# Swapping side chains on a minibinder for ATP synthase subunit delta

The target was bacterial ATP synthase subunit delta: MSAAVARRYAVALADVVFSRNEAREVQEELLAWQRMIEEHALLLEVFRNPTVRREQKRKVLESLIARTRVRQTTANFLRVLLQNHRLAQLEEINRYFAAELDARKGVISAQVTTARPLDDETRERLRERLKAVTGREVRLQFTIDPNLIGGIVTRIGSTVYDGSVRGQLQTIRERLMGEGLS

The starting binder was this 72-residue sequence: SEEARAASKQSLDVLLVFAEILPPNWGGAVYQKLMELIPTMSPELQEEFRDDIREIARIALRKMAIYAKMLQ

This is the structural model for those sequences.
């Protein structure tokens, strides 16, 4: 239930920001707002607390909108979230919004898990190789699992690739070029 | 650093908004958060934002006094 609602807000926002060519700026502003809410627990408490009058919640929101100097699209979205009691779900909405923006741009998201951190050069080389193999921009998310016994695990969508980086890239290429790849 | 300055400024802005807008029963929570924030700031940042810190404290303490009277 909550996930479906968050997705609807994210899709609606994506429609607006693409029609206005504002996707990057609005996303950055909403992520900054998410961080502000996370770093200031009282802010979330104010917006959730029924003993705080609706007018006072609105005044807090408007003052913070003015101080953060967000564009009107961002400000209007925050106002709609407050009006519908969804401001507390901003983190979830931002996750769906990022996924929606990636989908519309054709960006592939890949989760890479290793037992130890990869240096920056290796991370960039992996991104470049995945881009070359898939033909699409790739956004990498790196996670460390100390319990992983050797190798690298890469997840793209529901498919998991386990093995060496070179072997994983070859396997991914074969699946994308083969019949039956979705 | 510039990142530390920006973070301190944002935190002070949030607290000022709370101090100015929220009812008196929130004054204590605002004051407590201000006192927790100050030690995280370098001495240079504390001096730079001295007037902001004083203004937030003044408003929060005044609201605490108002709230105490409301409870009598």
């Amino acid at each position: 239930m909550s996930a479906a609602v968050a997705r609807r807000y994210a899709v609606a926002l994506a429609d607006v920001v693409f029609s206005r060519n504002e996707a990057r700026e609005v996303q950055e502003e909403l992520l900054a707002w998410q961080r502000m809410i996370e770093e200031h627990a009282l802010l979330l408490e104010v917006f959730r607390n029924p003993t705080v009058r609706r007018e006072q919640k609105r005044k807090v929101l408007e003052s913070l909108i003015a101080r953060t100097r967000v564009r009107q699209t961002t400000a209007n979205f925050l106002r709609v979230l407050l009006q519908n009691h969804r401001l507390a779900q901003l983190e979830e909405i931002n996750r769906y919004f990022a996924a929606e923006l990636d989908a519309r741009k054709g960006v592939i998201s890949a989760q890479v898990t290793t037992a130890r951190p990869l240096d920056d050069e290796t991370r960039e080389r992996l991104r470049e190789r995945l881009k070359a193999v898939t033909g699409r921009e790739v956004r990498l998310q790196f996670t460390i699992d100390p319990n992983l016994i050797g190798g690298i695990v890469t997840r793209i969508g529901s498919t998991v690739y386990d093995g060496s980086v070179r072997g994983q890239l070859q396997t991914i290429r074969e699946r994308l070029m083969g019949e039956g790849l979705s | 650093s510039e990142e530390a300055r920006a973070a301190s400024k944002q935190s002070l802005d949030v607290l000022l908004v709370f101090a100015e807008i929220l009812p008196p029963n929130w004054g204590g929570a605002v004051y407590q958060k201000l006192m927790e924030l100050i030690p995280t700031m370098s001495p240079e940042l504390q001096e730079e934002f001295r007037d902001d810190i004083r203004e937030i404290a003044r408003i929060a303490l005044r609201k605490m006094a108002i709230y105490a009277k409301m409870l009598q």

Every structure here was computed, and every statement about binding is a prediction drawn from a modeled interface, not a measurement.

## The middle of the first helix

The first mutant swapped the binder's Val14 to Tyr and Phe18 to Asp. Val14 had rested against the target's Met36 and His40, and Phe18 against its Leu42, Leu43, Val46 and Val60. Predicted affinity decreased, so the starting design remained the parent sequence. The mutant could not be placed reliably on the target. Burying a charged aspartate among hydrophobic side chains was probably costly, though the bulky tyrosine may also have contributed.

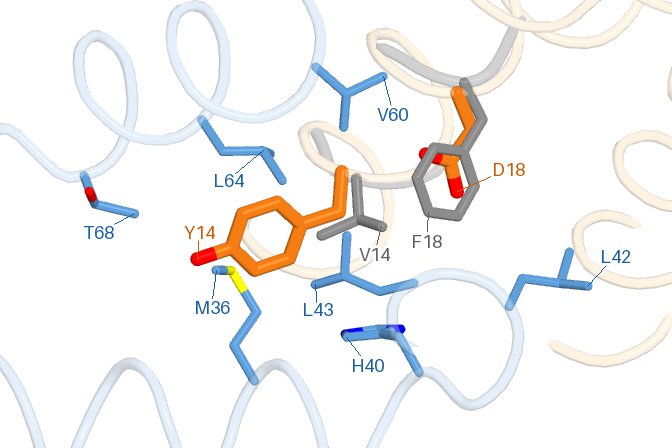
Val14 to Tyr and Phe18 to Asp, overlaid on the earlier pose, with old side chains gray, new ones orange and target residues, including Met36, His40, Leu42 and Leu43, blue. Dashes in these pictures mark polar contacts in a single prediction; the discussion ignores those that don't recur across predictions.

## Outside the contact surface

Next came Glu3 to Arg in the binder's first helix and Leu61 to Lys in its third. Neither original residue had a steady contact with the target. Predicted affinity increased, and both swaps entered the parent sequence. The new residues made no steady contact either, so the contacts did not explain the gain, and neither swap could be credited alone.

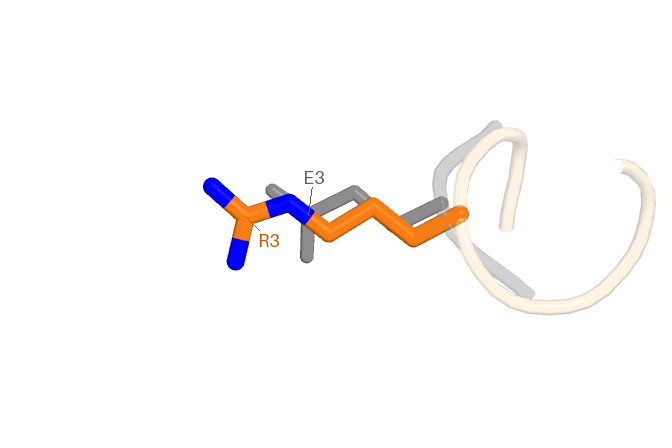
Glu3 to Arg, with no target residue near enough to draw.

Ser1 to Asn changed the binder's first residue, which had no lasting contact with the target. Predicted affinity stayed about the same, and the swap was not kept. Asparagine likewise found no steady partner.

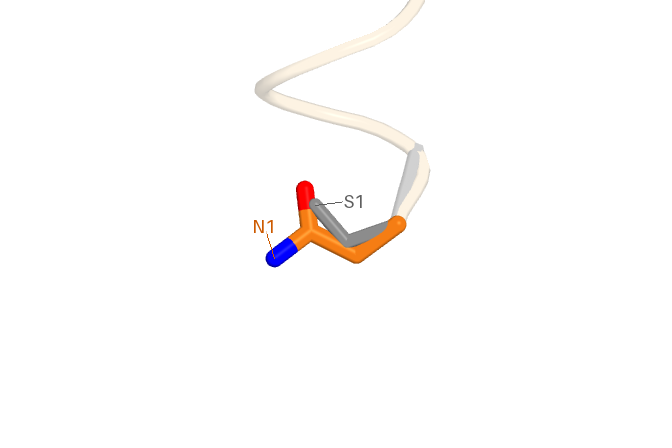
Ser1 to Asn, with no target residue within drawing distance.

## The second helix and the loop before it

Lys33 to Ser shortened a side chain on the binder's second helix that had leaned on the target's Leu42. This decreased predicted affinity, and lysine stayed. No dependable bound structure emerged, but serine may have been too short to replace the hydrocarbon stretch of lysine against that leucine.

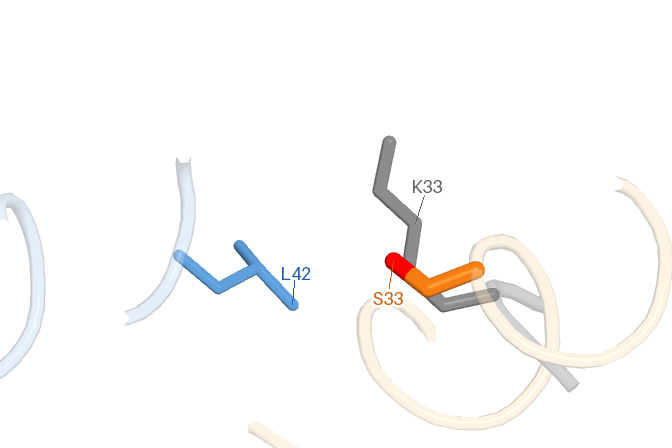
Lys33 to Ser beside the target's Leu42.

Another mutant combined Leu22 to Val with Trp26 to Val. From the binder's loop, Leu22 had touched the target's Val46, while Trp26, on the second helix, had covered the target's Glu45, Val46, Asn49 and Val52. Predicted affinity decreased sharply, and both swaps were dropped. The binding arrangement became uncertain. The small valines probably could not fill the same space, although their effects could not be separated.

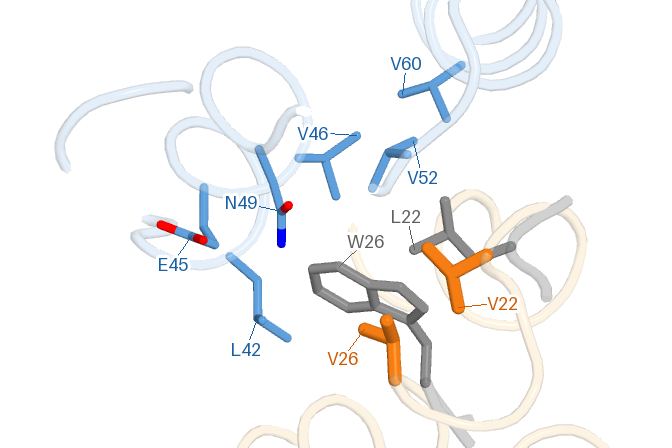
Leu22 to Val and Trp26 to Val among the target's Leu42, Glu45, Val46, Asn49, Val52 and Val60.

Trp26 to His then changed only the binder residue lying over the target's Glu45, Val46, Asn49 and Val52. The result was a large decrease in predicted affinity, so tryptophan remained. There was no trustworthy complex to inspect. Histidine is aromatic but smaller and more polar, which suggested that a ring alone was not enough here.

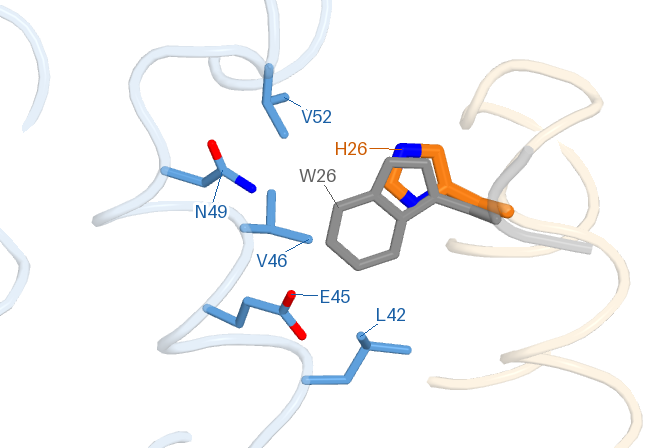
Trp26 to His near the target's Leu42, Glu45, Val46, Asn49 and Val52.

## Beside the target's Lys59 and Arg67

Ile21 to Glu put an acidic group at the end of the binder's first helix, where isoleucine had met the target's Lys59 and Val60. Predicted affinity increased, and Glu21 joined the parent sequence. Glutamate kept both neighbors, and the binder's Leu22 gained contact with the target's Val60. A negative charge near Lys59 plausibly helped, although no salt bridge was seen.

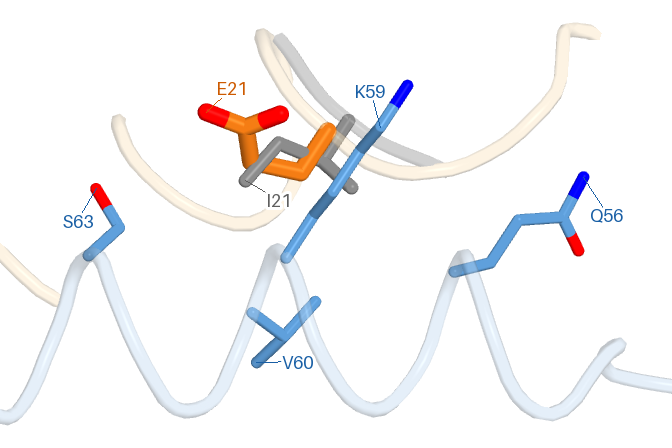
Ile21 to Glu with the target's Gln56, Lys59, Val60 and Ser63.

Asp13 to Phe and Leu16 to Tyr arrived together on the same helix. The binder's Asp13 had lain against the target's Arg67 and formed a salt bridge with it, while Leu16 had only grazed that arginine. The pair decreased predicted affinity and was discarded. Phe13 reached the target's Met36, Leu64, Arg67 and Thr68, and Tyr16 settled against Arg67. The broader contact may not have repaid the loss of the salt bridge.

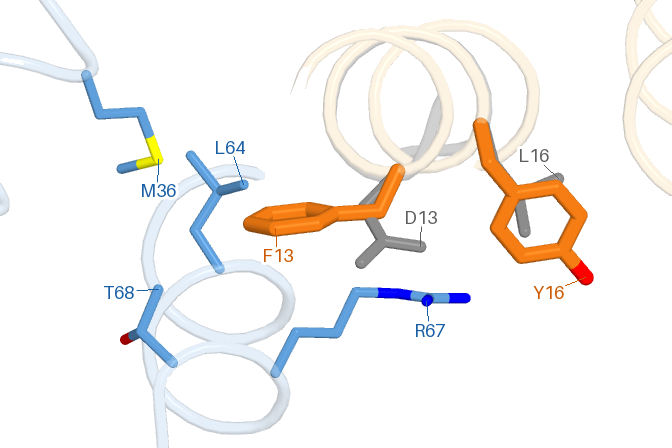
Asp13 to Phe and Leu16 to Tyr facing the target's Met36, Leu64, Arg67 and Thr68.

## Around the target's Leu42 and Val46

Trp26 to Leu replaced the binder's ring over the target's Glu45, Val46 and Val52 with a branched hydrocarbon. Predicted affinity decreased steeply, leaving the parent sequence unchanged. The mutant had no well-defined position on the target. Leucine is hydrophobic too, so the missing ingredient was probably tryptophan's broad, flat surface.

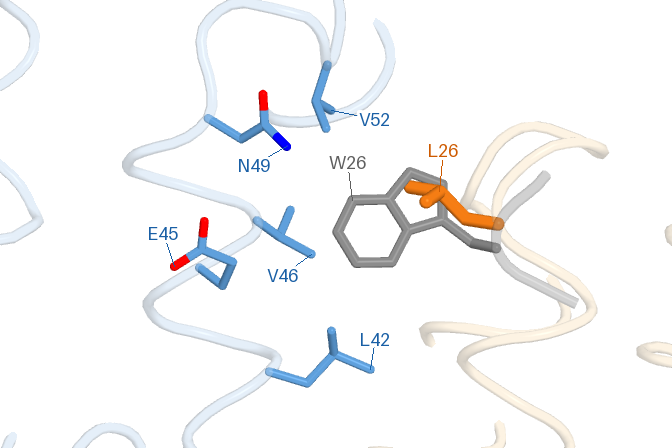
Trp26 to Leu alongside the target's Leu42, Glu45, Val46, Asn49 and Val52.

Phe18 to Trp enlarged the binder side chain nestled among the target's Leu42, Leu43, Val46 and Val60. A large decrease in predicted affinity followed, and the swap was set aside. Its new contacts could not be read with confidence, but the double ring may have been too big for the space.

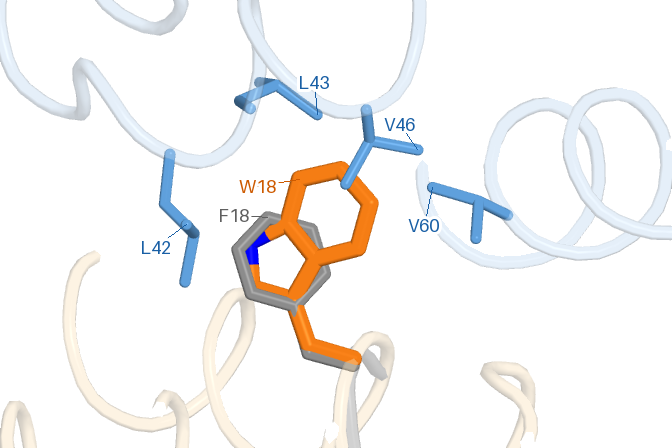
Phe18 to Trp, overlaid on the earlier pose, with the target's Leu42, Leu43, Val46 and Val60.

Lys33 to Tyr revisited the binder lysine that had touched the target's Leu42. Predicted affinity decreased greatly, and lysine was again retained. The modeling gave no reliable complex. Since both serine and tyrosine lost ground, lysine's flexible reach or its charge may have mattered.

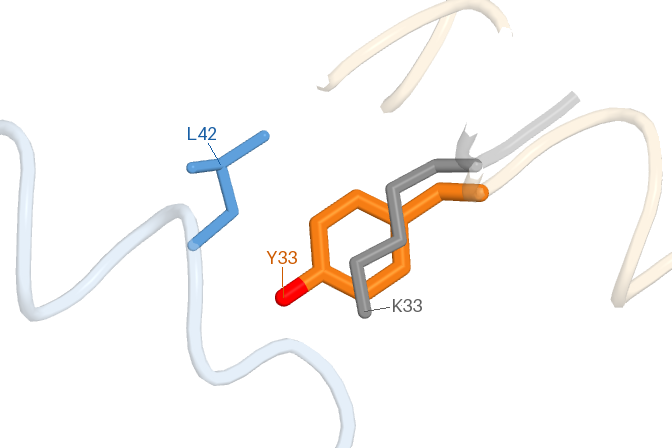
Lys33 to Tyr next to the target's Leu42.

In the binder's loop, Leu22 to Phe altered a residue that had sat against the target's Val46 and Val60. It decreased predicted affinity by a wide margin and was not carried forward. How this mutant would sit was unclear. A larger, rigid ring perhaps fitted poorly where leucine had tucked in.

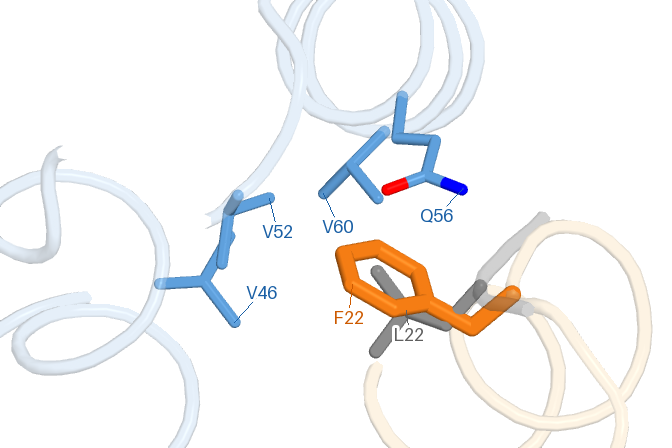
Leu22 to Phe near the target's Val46, Val52, Gln56 and Val60.

Phe18 to Leu placed a smaller binder side chain where the ring had contacted the target's Leu42, Leu43, Val46 and Val60. Predicted affinity increased sharply, and this mutant became the parent sequence. Leu18 gave up Val46 but kept the others, while the binder's Val14 gained contact with the target's Leu43, and its Ala29 with the target's Leu42. Trimming the side chain while keeping it hydrophobic probably let the neighboring residues settle closer, a reading consistent with the tryptophan and aspartate mutants.

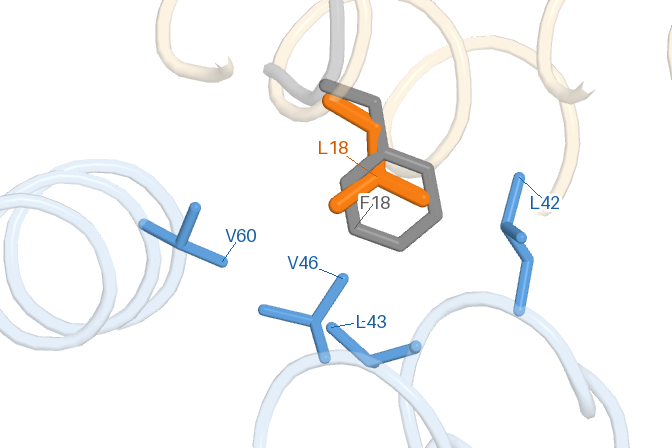
Phe18 to Leu among the target's Leu42, Leu43, Val46 and Val60.

## The loop and its flanking helices

Pro23 to Asn changed the binder loop residue resting on the target's Gln56. Predicted affinity was essentially unchanged, so proline stayed. Asparagine kept the contact and added a hydrogen bond to Gln56, which may have merely replaced bonds that both groups could make with water.

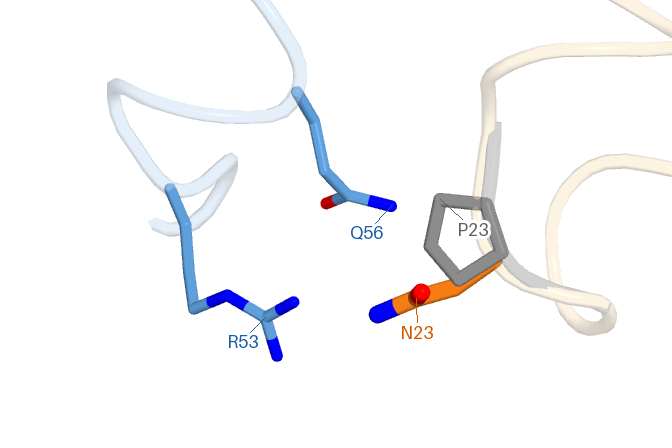
Pro23 to Asn with the target's Arg53 and Gln56.

Asp13 to Gln was paired with Trp26 to Tyr. The binder's Asp13 had held the salt bridge to the target's Arg67, and Trp26 had spanned the target's Leu42, Glu45, Val46 and Val52. Predicted affinity decreased greatly, and neither swap was kept. Gln13 only brushed Arg67. Tyr26 retained Leu42 and Val52 and hydrogen-bonded to the target's Asn49, but lost Glu45 and Val46. The missing charge pair, the smaller ring or both could have been responsible.

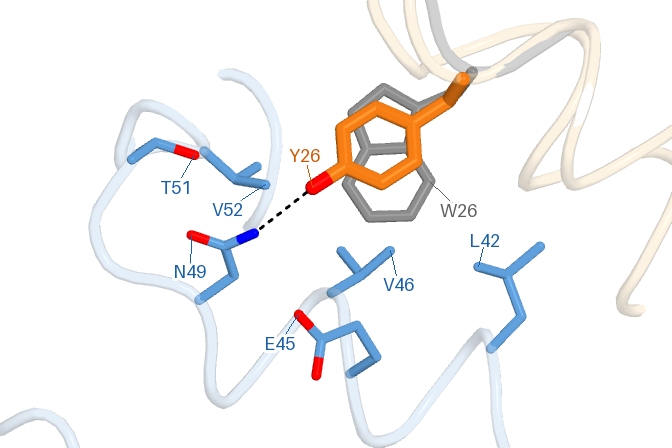
Trp26 to Tyr beside the target's Leu42, Glu45, Val46, Asn49, Thr51 and Val52.

Gln10 to Phe and Glu21 to Trp added aromatic rings to the binder's first helix. Gln10 had touched the target's Met36 and His40, and Glu21 its Lys59 and Val60. Together they brought a steep decrease in predicted affinity and were rejected. Both positions kept their partners, with Phe10 also reaching the target's Thr68 and Trp21 hydrogen-bonding to its Ser63. However, the binder's Val14 lost the target's Met36 and Leu43, and Leu22 lost the target's Val60. The rings may have propped the surfaces apart, and removing the charge near Lys59 may have added to the cost.

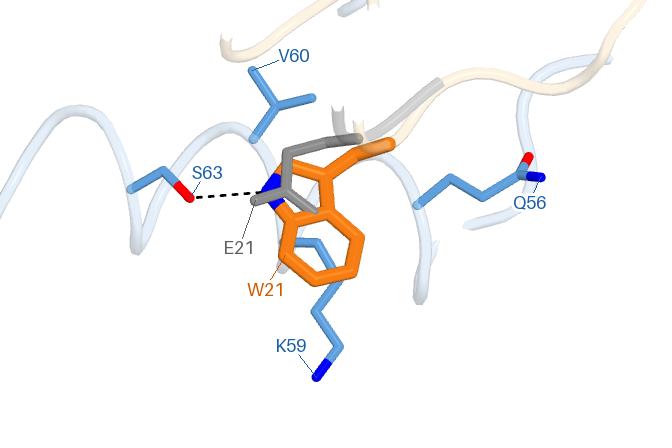
Glu21 to Trp facing the target's Gln56, Lys59, Val60 and Ser63.

## The whole interface

The best design carried Glu3 to Arg, Phe18 to Leu, Ile21 to Glu and Leu61 to Lys. Its interface was modeled with confidence, and its predicted affinity was far above that of the starting binder.

Its sequence was: SERARAASKQSLDVLLVLAEELPPNWGGAVYQKLMELIPTMSPELQEEFRDDIREIARIAKRKMAIYAKMLQ

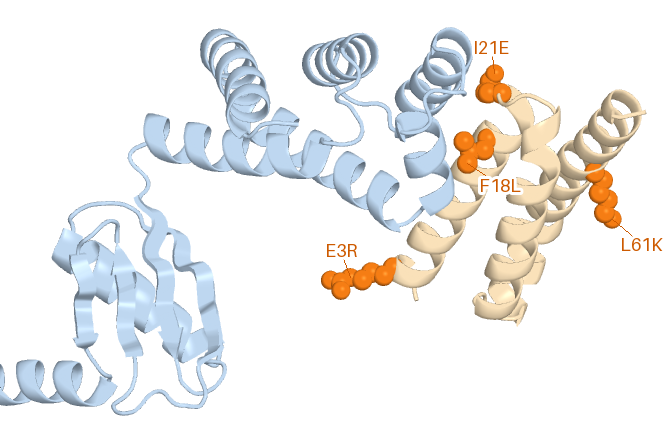
The final complex, with the target pale blue, the binder pale orange and the side chains that differ from the start as orange spheres.

The predictions favored a binder that covered the target's Leu42, Leu43, Val46 and Val60 with closely fitting hydrophobic side chains. On the binder, that meant leucine rather than an aromatic ring at positions 18 and 22, and tryptophan at 26, where every mutant with a smaller residue lost much predicted affinity. Val14, Val17 and Ala29 completed this surface, though none was tested alone.

Around that core, the predictions favored acidic binder residues facing the target's positive charges: Glu21 beside Lys59 and, on the weaker evidence of paired swaps, Asp13 beside Arg67. They also favored keeping the binder's Lys33, although it was not among the final contacts. The changes to avoid were shrinking Trp26, adding bulky rings in or around the core and, probably, burying a charge at position 18. Extra contacts or a new hydrogen bond did not by themselves ensure higher predicted affinity.